The site on this nitroreductase domain-containing protein from Bacteroidota posed a mixed chemical problem: exposed proline and leucine side chains lay among charged groups, so a binder had to cover nonpolar surface while accommodating acids that are costly to strip of water. All structures and binding changes were computational predictions, unconfirmed by measurement.

Target sequence: METSKIPFLKNRSYRRFDQSATIPLEHLESMVEAARLSPSSRNVQPIKFYLSNDPLLNREIFPALAWAGYLKEWEGPAEGERPSAYIILLHDKDVSAGYSCDHGIFAQSILLRAVELGWGGCMIASIKKSELQGVLELPVGLDPILVVALGKPIETVVVDNAVNGEIKYWREPDGTHHVPKRPMDELIYRNNR

Starting minibinder: GISLEELKRETAGNPKAKAFLEELLAKGLEEMALNRSDRIIERKMRQGKTRREAKRAVVKTMA

Predicted starting complex, target first:
């Protein structure tokens, strides 16, 4: 029973999109505003954001991203199903030597806002940093640490209960993507276990 | 910078790149495509490529 305005269930890791659907720059900026308003460790705010909805730049970004995960030997979405935008989180080393949990907090805020605006996406941490730094022409002090891939999802993604501890996501023959979640009893620590 | 006429010539022999450019133009994204193509060309030439080689990199990106 959905009783929350926060779209937790719709915020799935989507990896295939309608690439022709353009995300307006103002929507990307609204997602960054959600990140800006999020808590930062010691309020340090050590992360900058690079925004792209440029289809040609997106083609330069895509090869720097690793998509495989548990989907054995998958090289990512085919042309036409790739993200139509990216927000790249950059650690600004001139602000702070570290970023704590900030990148995860900010990326989750970005994705929740994206869902509110009718989009969806996923986080990609496995990236070719040197290639991406060159494509984006970044100065030495800005290190790309996480990519948020964004678009109009074309996947059906369902959450179900993990069976026998199996947590790897998988796909049905019809394309439905399953994300097994550990049961609440497993996640809540109780001293008399 | 690269003109639209030049970009059309460079992509004409590659059906995928031609189709991609045509899609961008249909969406009104001419200025964005030219500006990004210039950035790719400038970057490749700073890396030691000739302008001809840099333009081929634009076509490869569009293909």
């Amino acid at each position: 029973m959905e009783t929350s305005k926060i779209p937790f269930l719709k915020n799935r890791s989507y990896r295939r999109f309608d690439q022709s659907a353009t995300i307006p720059l103002e929507h990307l900026e609204s997602m960054v505003e959600a990140a800006r308003l999020s808590p930062s460790s010691r309020n340090v705010q050590p992360i900058k954001f690079y925004l792209s909805n440029d289809p040609l730049l997106n083609r330069e970004i895509f090869p720097a991203l690793a998509w495989a995960g548990y989907l054995k030997e998958w090289e990512g979405p085919a042309e036409g199903e790739r993200p139509s935008a990216y927000i790249i989180l950059l650690h600004d080393k001139d602000v702070s030597a570290g970023y704590s949990c900030d990148h995860g907090i900010f990326a989750q805020s970005i994705l929740l806002r994206a869902v509110e605006l009718g989009w969806g996406g996923c986080m990609i941490a496995s990236i070719k940093k040197s290639e991406l730094q060159g494509v984006l022409e970044l100065p030495v002090g800005l290190d790309p640490i996480l990519v948020v891939a964004l678009g109009k999802p074309i996947e059906t993604v369902v959450v179900d209960n993990a069976v026998n501890g199996e947590i790897k996501y998988w796909r049905e023959p019809d394309g439905t993507h399953h994300v097994p979640k550990r049961p609440m009893d497993e996640l809540i620590y109780r001293n008399n276990r | 910078g690269i003109s639209l006429e030049e970009l059309k010539r460079e992509t004409a022999g590659n059906p995928k790149a031609k189709a991609f450019l045509e899609e961008l133009l249909a969406k009104g994204l001419e200025e964005m495509a030219l500006n990004r193509s210039d950035r790719i060309i400038e970057r490749k030439m700073r890396q030691g490529k000739t302008r001809r080689e840099a333009k081929r990199a634009v076509v490869k990106t569009m293909a």

Each trial was compared with the parent, the best design up to that point. Replacements always refer to the binder.

Trial 1 combined R36→K/R43→M in helix 3. R36 had lain against target D54, L56 and L57, forming a salt bridge with D54, while R43 paired with target E60 and E137. Predicted binding fell sharply, and the variant could not be placed reliably. Methionine cannot form salt bridges, but its effect was inseparable from that of the lysine.

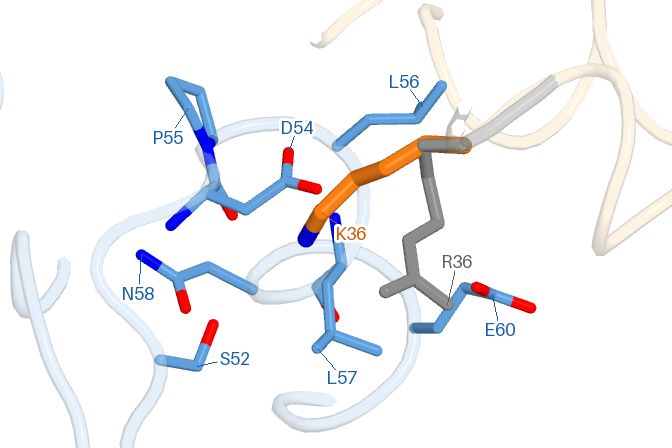
R36→K overlaid on the parent's pose near target D54, L56 and L57, with the old side chain gray, the new one orange and target residues blue. Only one of the repeated predictions is pictured each time, with dashes for its possible hydrogen bonds; some don't hold up in repeat predictions, and the text doesn't count them.

Trial 2 made F20→I in helix 2, where the ring had covered target P55, L56 and R59. The modelled interaction became weaker than the parent's. Isoleucine reached only R59, and binder I40 and T61 lost touch with target L56, although binder L24 gained it. The smaller, branched side chain probably could not span the patch.

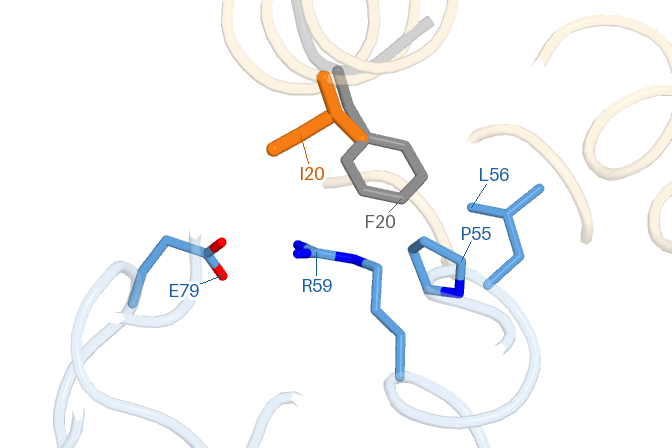
F20→I beside target P55, L56 and R59.

Trial 3 introduced R36→W alone, removing the arginine that contacted target D54, L56 and L57. This greatly lowered predicted affinity and left the binding mode uncertain. A rigid indole may have been too bulky here, and a poor partner for the aspartate.

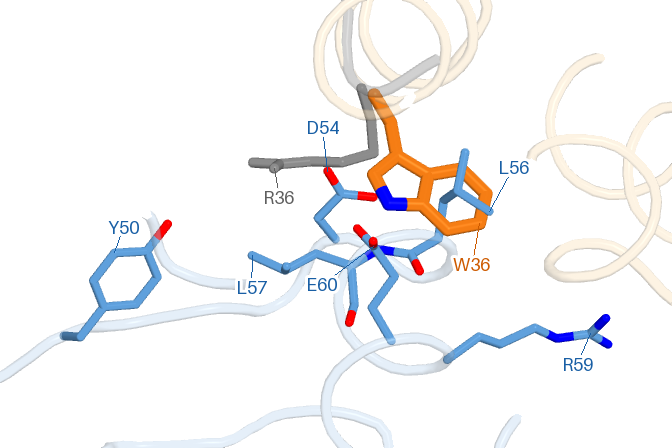
R36→W overlaid on the parent's pose near target D54, L56 and L57.

Trial 4 paired L29→R/R43→T. The leucine, in helix 3, had rested on target P55, and the arginine had bridged to target E60 and E137. The variant was predicted to perform far worse than the parent, with no dependable placement. Either a charge against the proline or the loss of ion pairs could have been responsible.

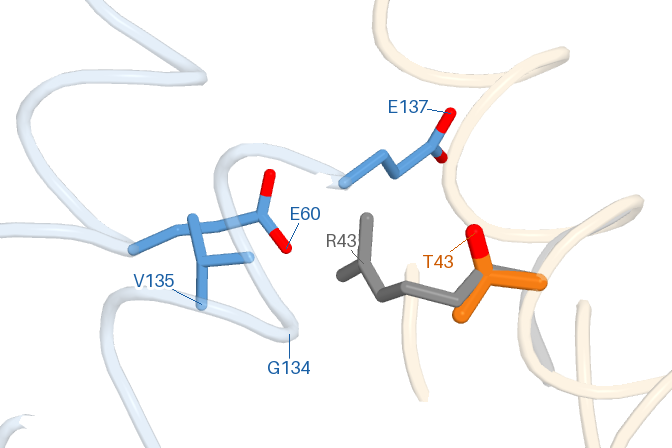
R43→T overlaid on the parent's pose near target E60, V135 and E137.

Trial 5 made R36→T/R46→N, replacing the helix 3 arginines that paired with target D54 and E137, respectively. The model suggested higher affinity, and the variant became the parent. T36 hydrogen-bonded to D54 and still lay against target L56 and L57, whereas N46 made no lasting contact. Threonine's compact combination of hydroxyl and methyl groups plausibly suited this mixed surface, although neither replacement was tested alone.

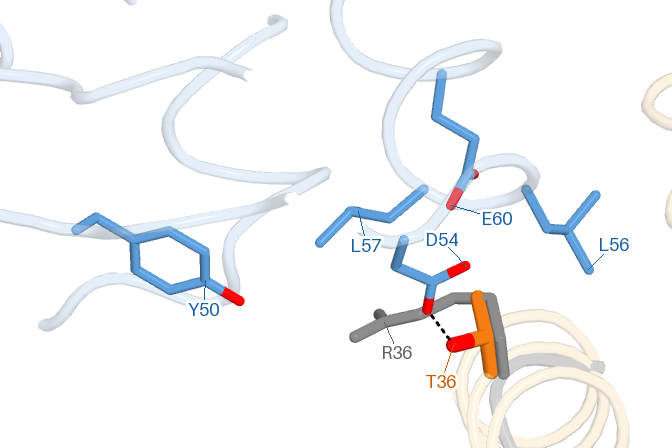
R36→T among target D54, L56 and L57.

Trial 6 combined L29→F/I40→V. L29 had contacted target P55, and I40, also in helix 3, had covered target L56 and E60. Binding was expected to decrease greatly. F29 kept P55 and added target T22, but V40 lost L56 and only grazed E60. Thinner packing at position 40 was a plausible cause, though the larger ring could also have contributed.

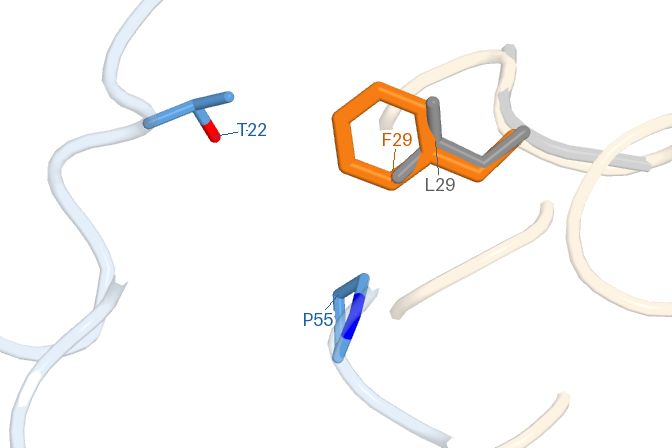
L29→F beside target T22 and P55.

Trial 7 made S37→A at a helix 3 position that only brushed target L56. The predicted interaction was neither appreciably stronger nor weaker, and the parent was retained. Alanine made the same marginal contact, while binder T36 lost its packing against target D54. The serine hydroxyl appeared to contribute little.

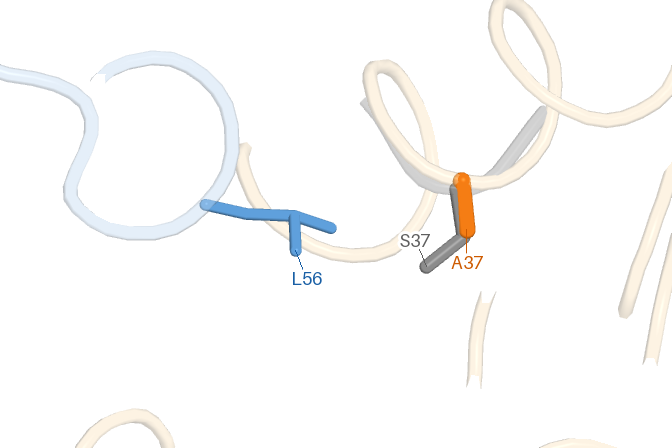
S37→A near target L56.

Trial 8 introduced F20→A/R43→K. F20 had spanned target P55, L56 and R59; in this parent, R43 paired with target E60 and hydrogen-bonded to the backbone of target V135. Computed affinity dropped steeply, and no trustworthy complex emerged. Alanine removed the ring's surface, and lysine kept the charge without arginine's broad hydrogen-bonding group, so either could have mattered.

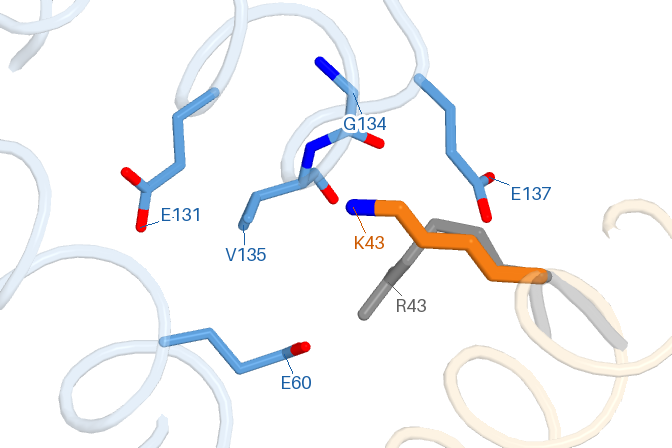
R43→K overlaid on the parent's pose near target E60, V135 and E137.

Trial 9 made M32→H in helix 3, where methionine had leaned on target D54. This form fared far worse than the parent in the prediction, and its position on the target was unresolved. A flexible chain may have fitted where a polar ring could not, but the original contact hardly explained so large a loss.

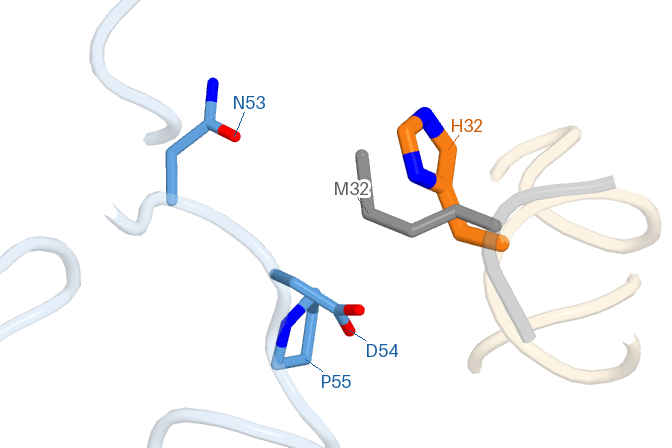
M32→H near target N53, D54 and P55.

Trial 10 combined F20→I/M62→L. Besides the ring over target P55, L56 and R59, this replaced a helix 4 methionine that touched L56 and hydrogen-bonded through its backbone to R59. Modelled affinity ended far below the parent's. I20 again reached only R59, while L62 preserved both of methionine's interactions. The loss exceeded that of F20→I alone, but the parent differed, so M62→L could not be firmly blamed.

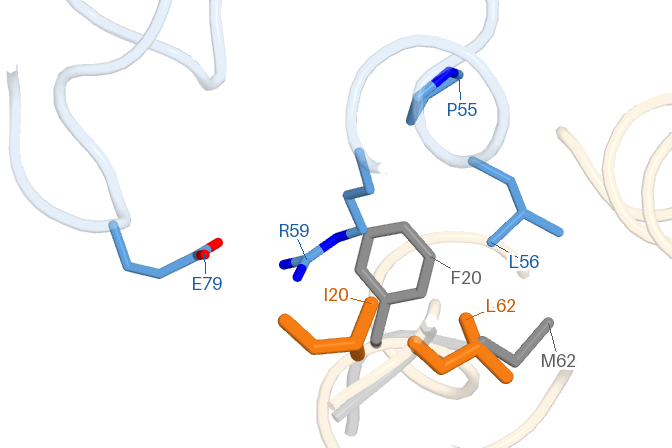
F20→I/M62→L with target P55, L56 and R59.

Trial 11 made T61→I in helix 4. Threonine had touched target L56 and formed a backbone hydrogen bond with target R59. Binding was expected to increase, and the replacement was carried forward. Isoleucine preserved both interactions and also reached target E60, suggesting that a larger, nonpolar side chain with the same branching covered this surface more fully.

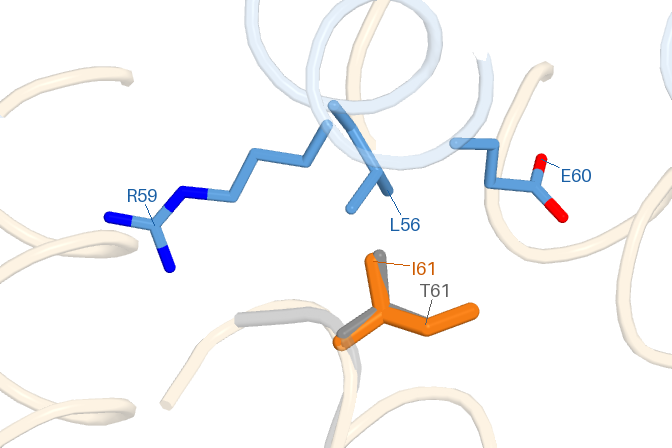
T61→I beside target L56, R59 and E60.

Trial 12 introduced A33→L in helix 3, where alanine had scarcely reached target L56. The modelled interaction strengthened, making this variant the parent. Leucine now packed against L56, while binder M62 lost its contact there. The longer side chain probably filled space beside the target leucine, outweighing that loss.

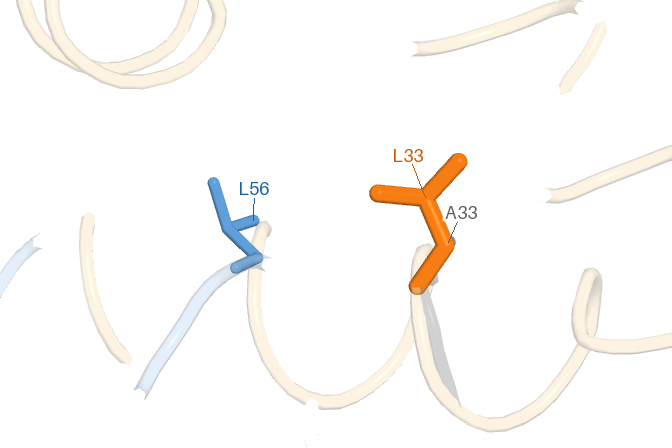
A33→L beside target L56.

Trial 13 paired S37→A/D38→N in helix 3. The serine had grazed target L56, and the aspartate had no persistent target contact. Predicted affinity rose, and both replacements were kept. Their contacts were unchanged and offered no explanation. Removing a negative charge near an acidic site may have helped, since S37→A alone had been neutral, albeit in an earlier parent.

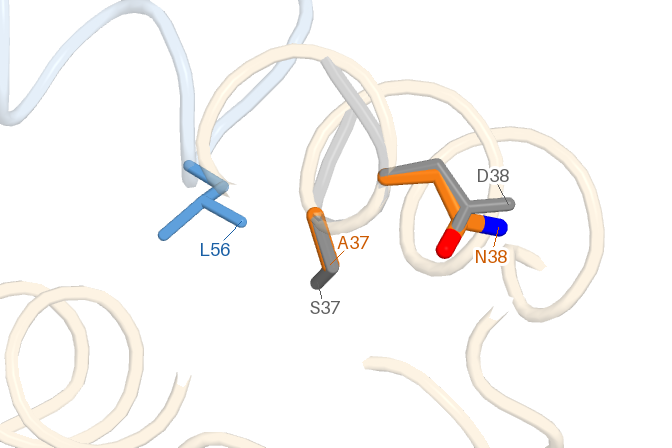
S37→A/D38→N with target L56.

Trial 14 made R39→E/M62→F. R39, in helix 3, had formed a salt bridge with target E137, and the M62 backbone had bonded to target R59. The variant was computed to bind far worse and lacked a credible docked arrangement. Repulsion between the glutamates was a likely factor, though the added ring might also have interfered.

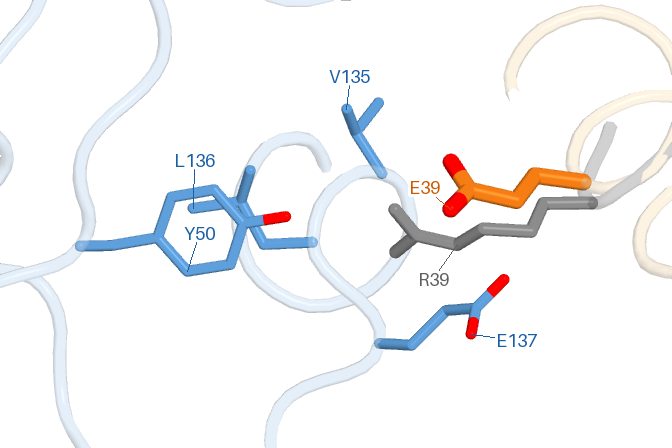
R39→E overlaid on the parent's pose near target Y50, V135, L136 and E137.

Trial 15 made R56→Q at a binder helix 4 position with no sustained target contact. The model left affinity about where it was, and the parent stood. Glutamine likewise stayed clear of the target, consistent with a tolerant position. A new hydrogen bond from the backbone of binder A63 to target R59 brought no evident benefit.

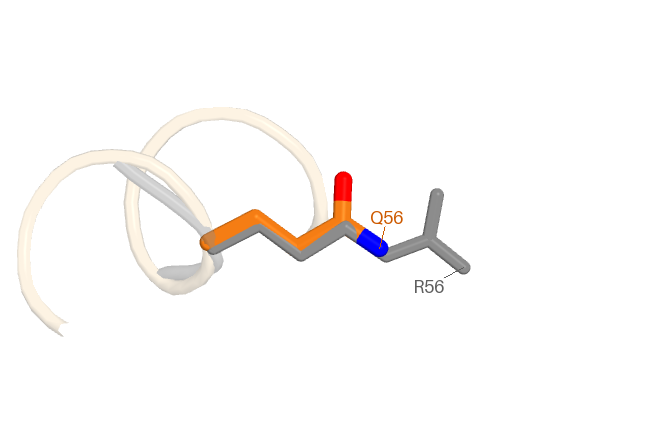
R56→Q on the binder, with no target residue close enough to be drawn.

Trial 16 combined N46→R/R52→Q, at binder positions that had both lacked stable target contacts. Binding was expected to stay roughly level, and neither replacement was adopted. R46 regained its salt bridge with target E137, but binder R39 lost its own, suggesting that one arginine merely stood in for the other. Q52 made no lasting contact, and the backbone of binder A63 again bonded to target R59.

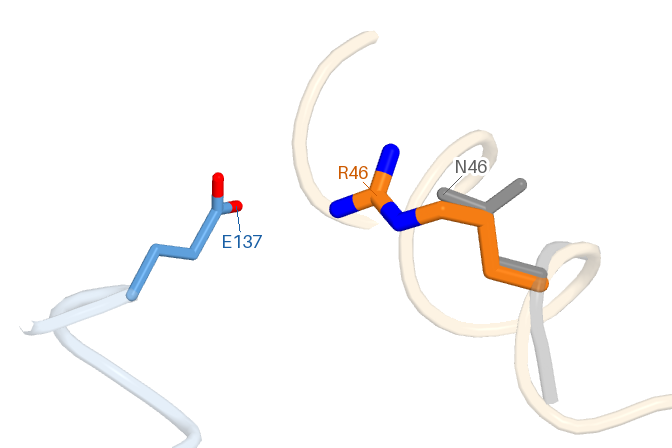
N46→R beside target E137.

The best design overall came from trial 13 and carried A33→L/R36→T/S37→A/D38→N/R46→N/T61→I. It was predicted to bind far better than the starting design, with a confidently modelled interface.

Final sequence: GISLEELKRETAGNPKAKAFLEELLAKGLEEMLLNTANRIIERKMNQGKTRREAKRAVVKIMA

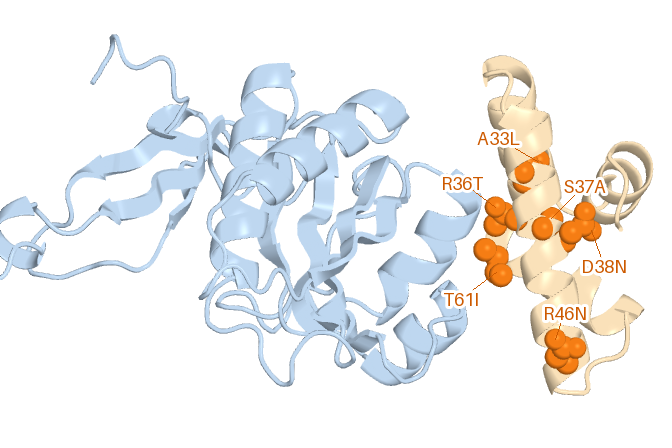
The final complex, with the target pale blue, the binder pale orange and side chains that differ from the start shown as orange spheres.

Overall, the predictions favored close nonpolar coverage of target P55 and L56. On the binder, this meant an aromatic ring at position 20 and substantial aliphatic side chains at 33 and 61, supported by L24, L29 and I40. Beside target D54, they favored methionine at 32 and, on evidence from a paired replacement, a compact hydrogen-bonding threonine at 36. Binder R39 and R43 met target E137 and E60, while the backbone at binder positions 61 and 62 held target R59, and binder K27 bonded to the backbone of target S20.

The predictions argued against shrinking binder F20, or placing tryptophan at 36 or histidine at 32. Replacing binder L29, R39, I40, R43 or M62 also looked risky, although each was changed only alongside another residue. An extra arginine aimed at target E137 offered no apparent gain.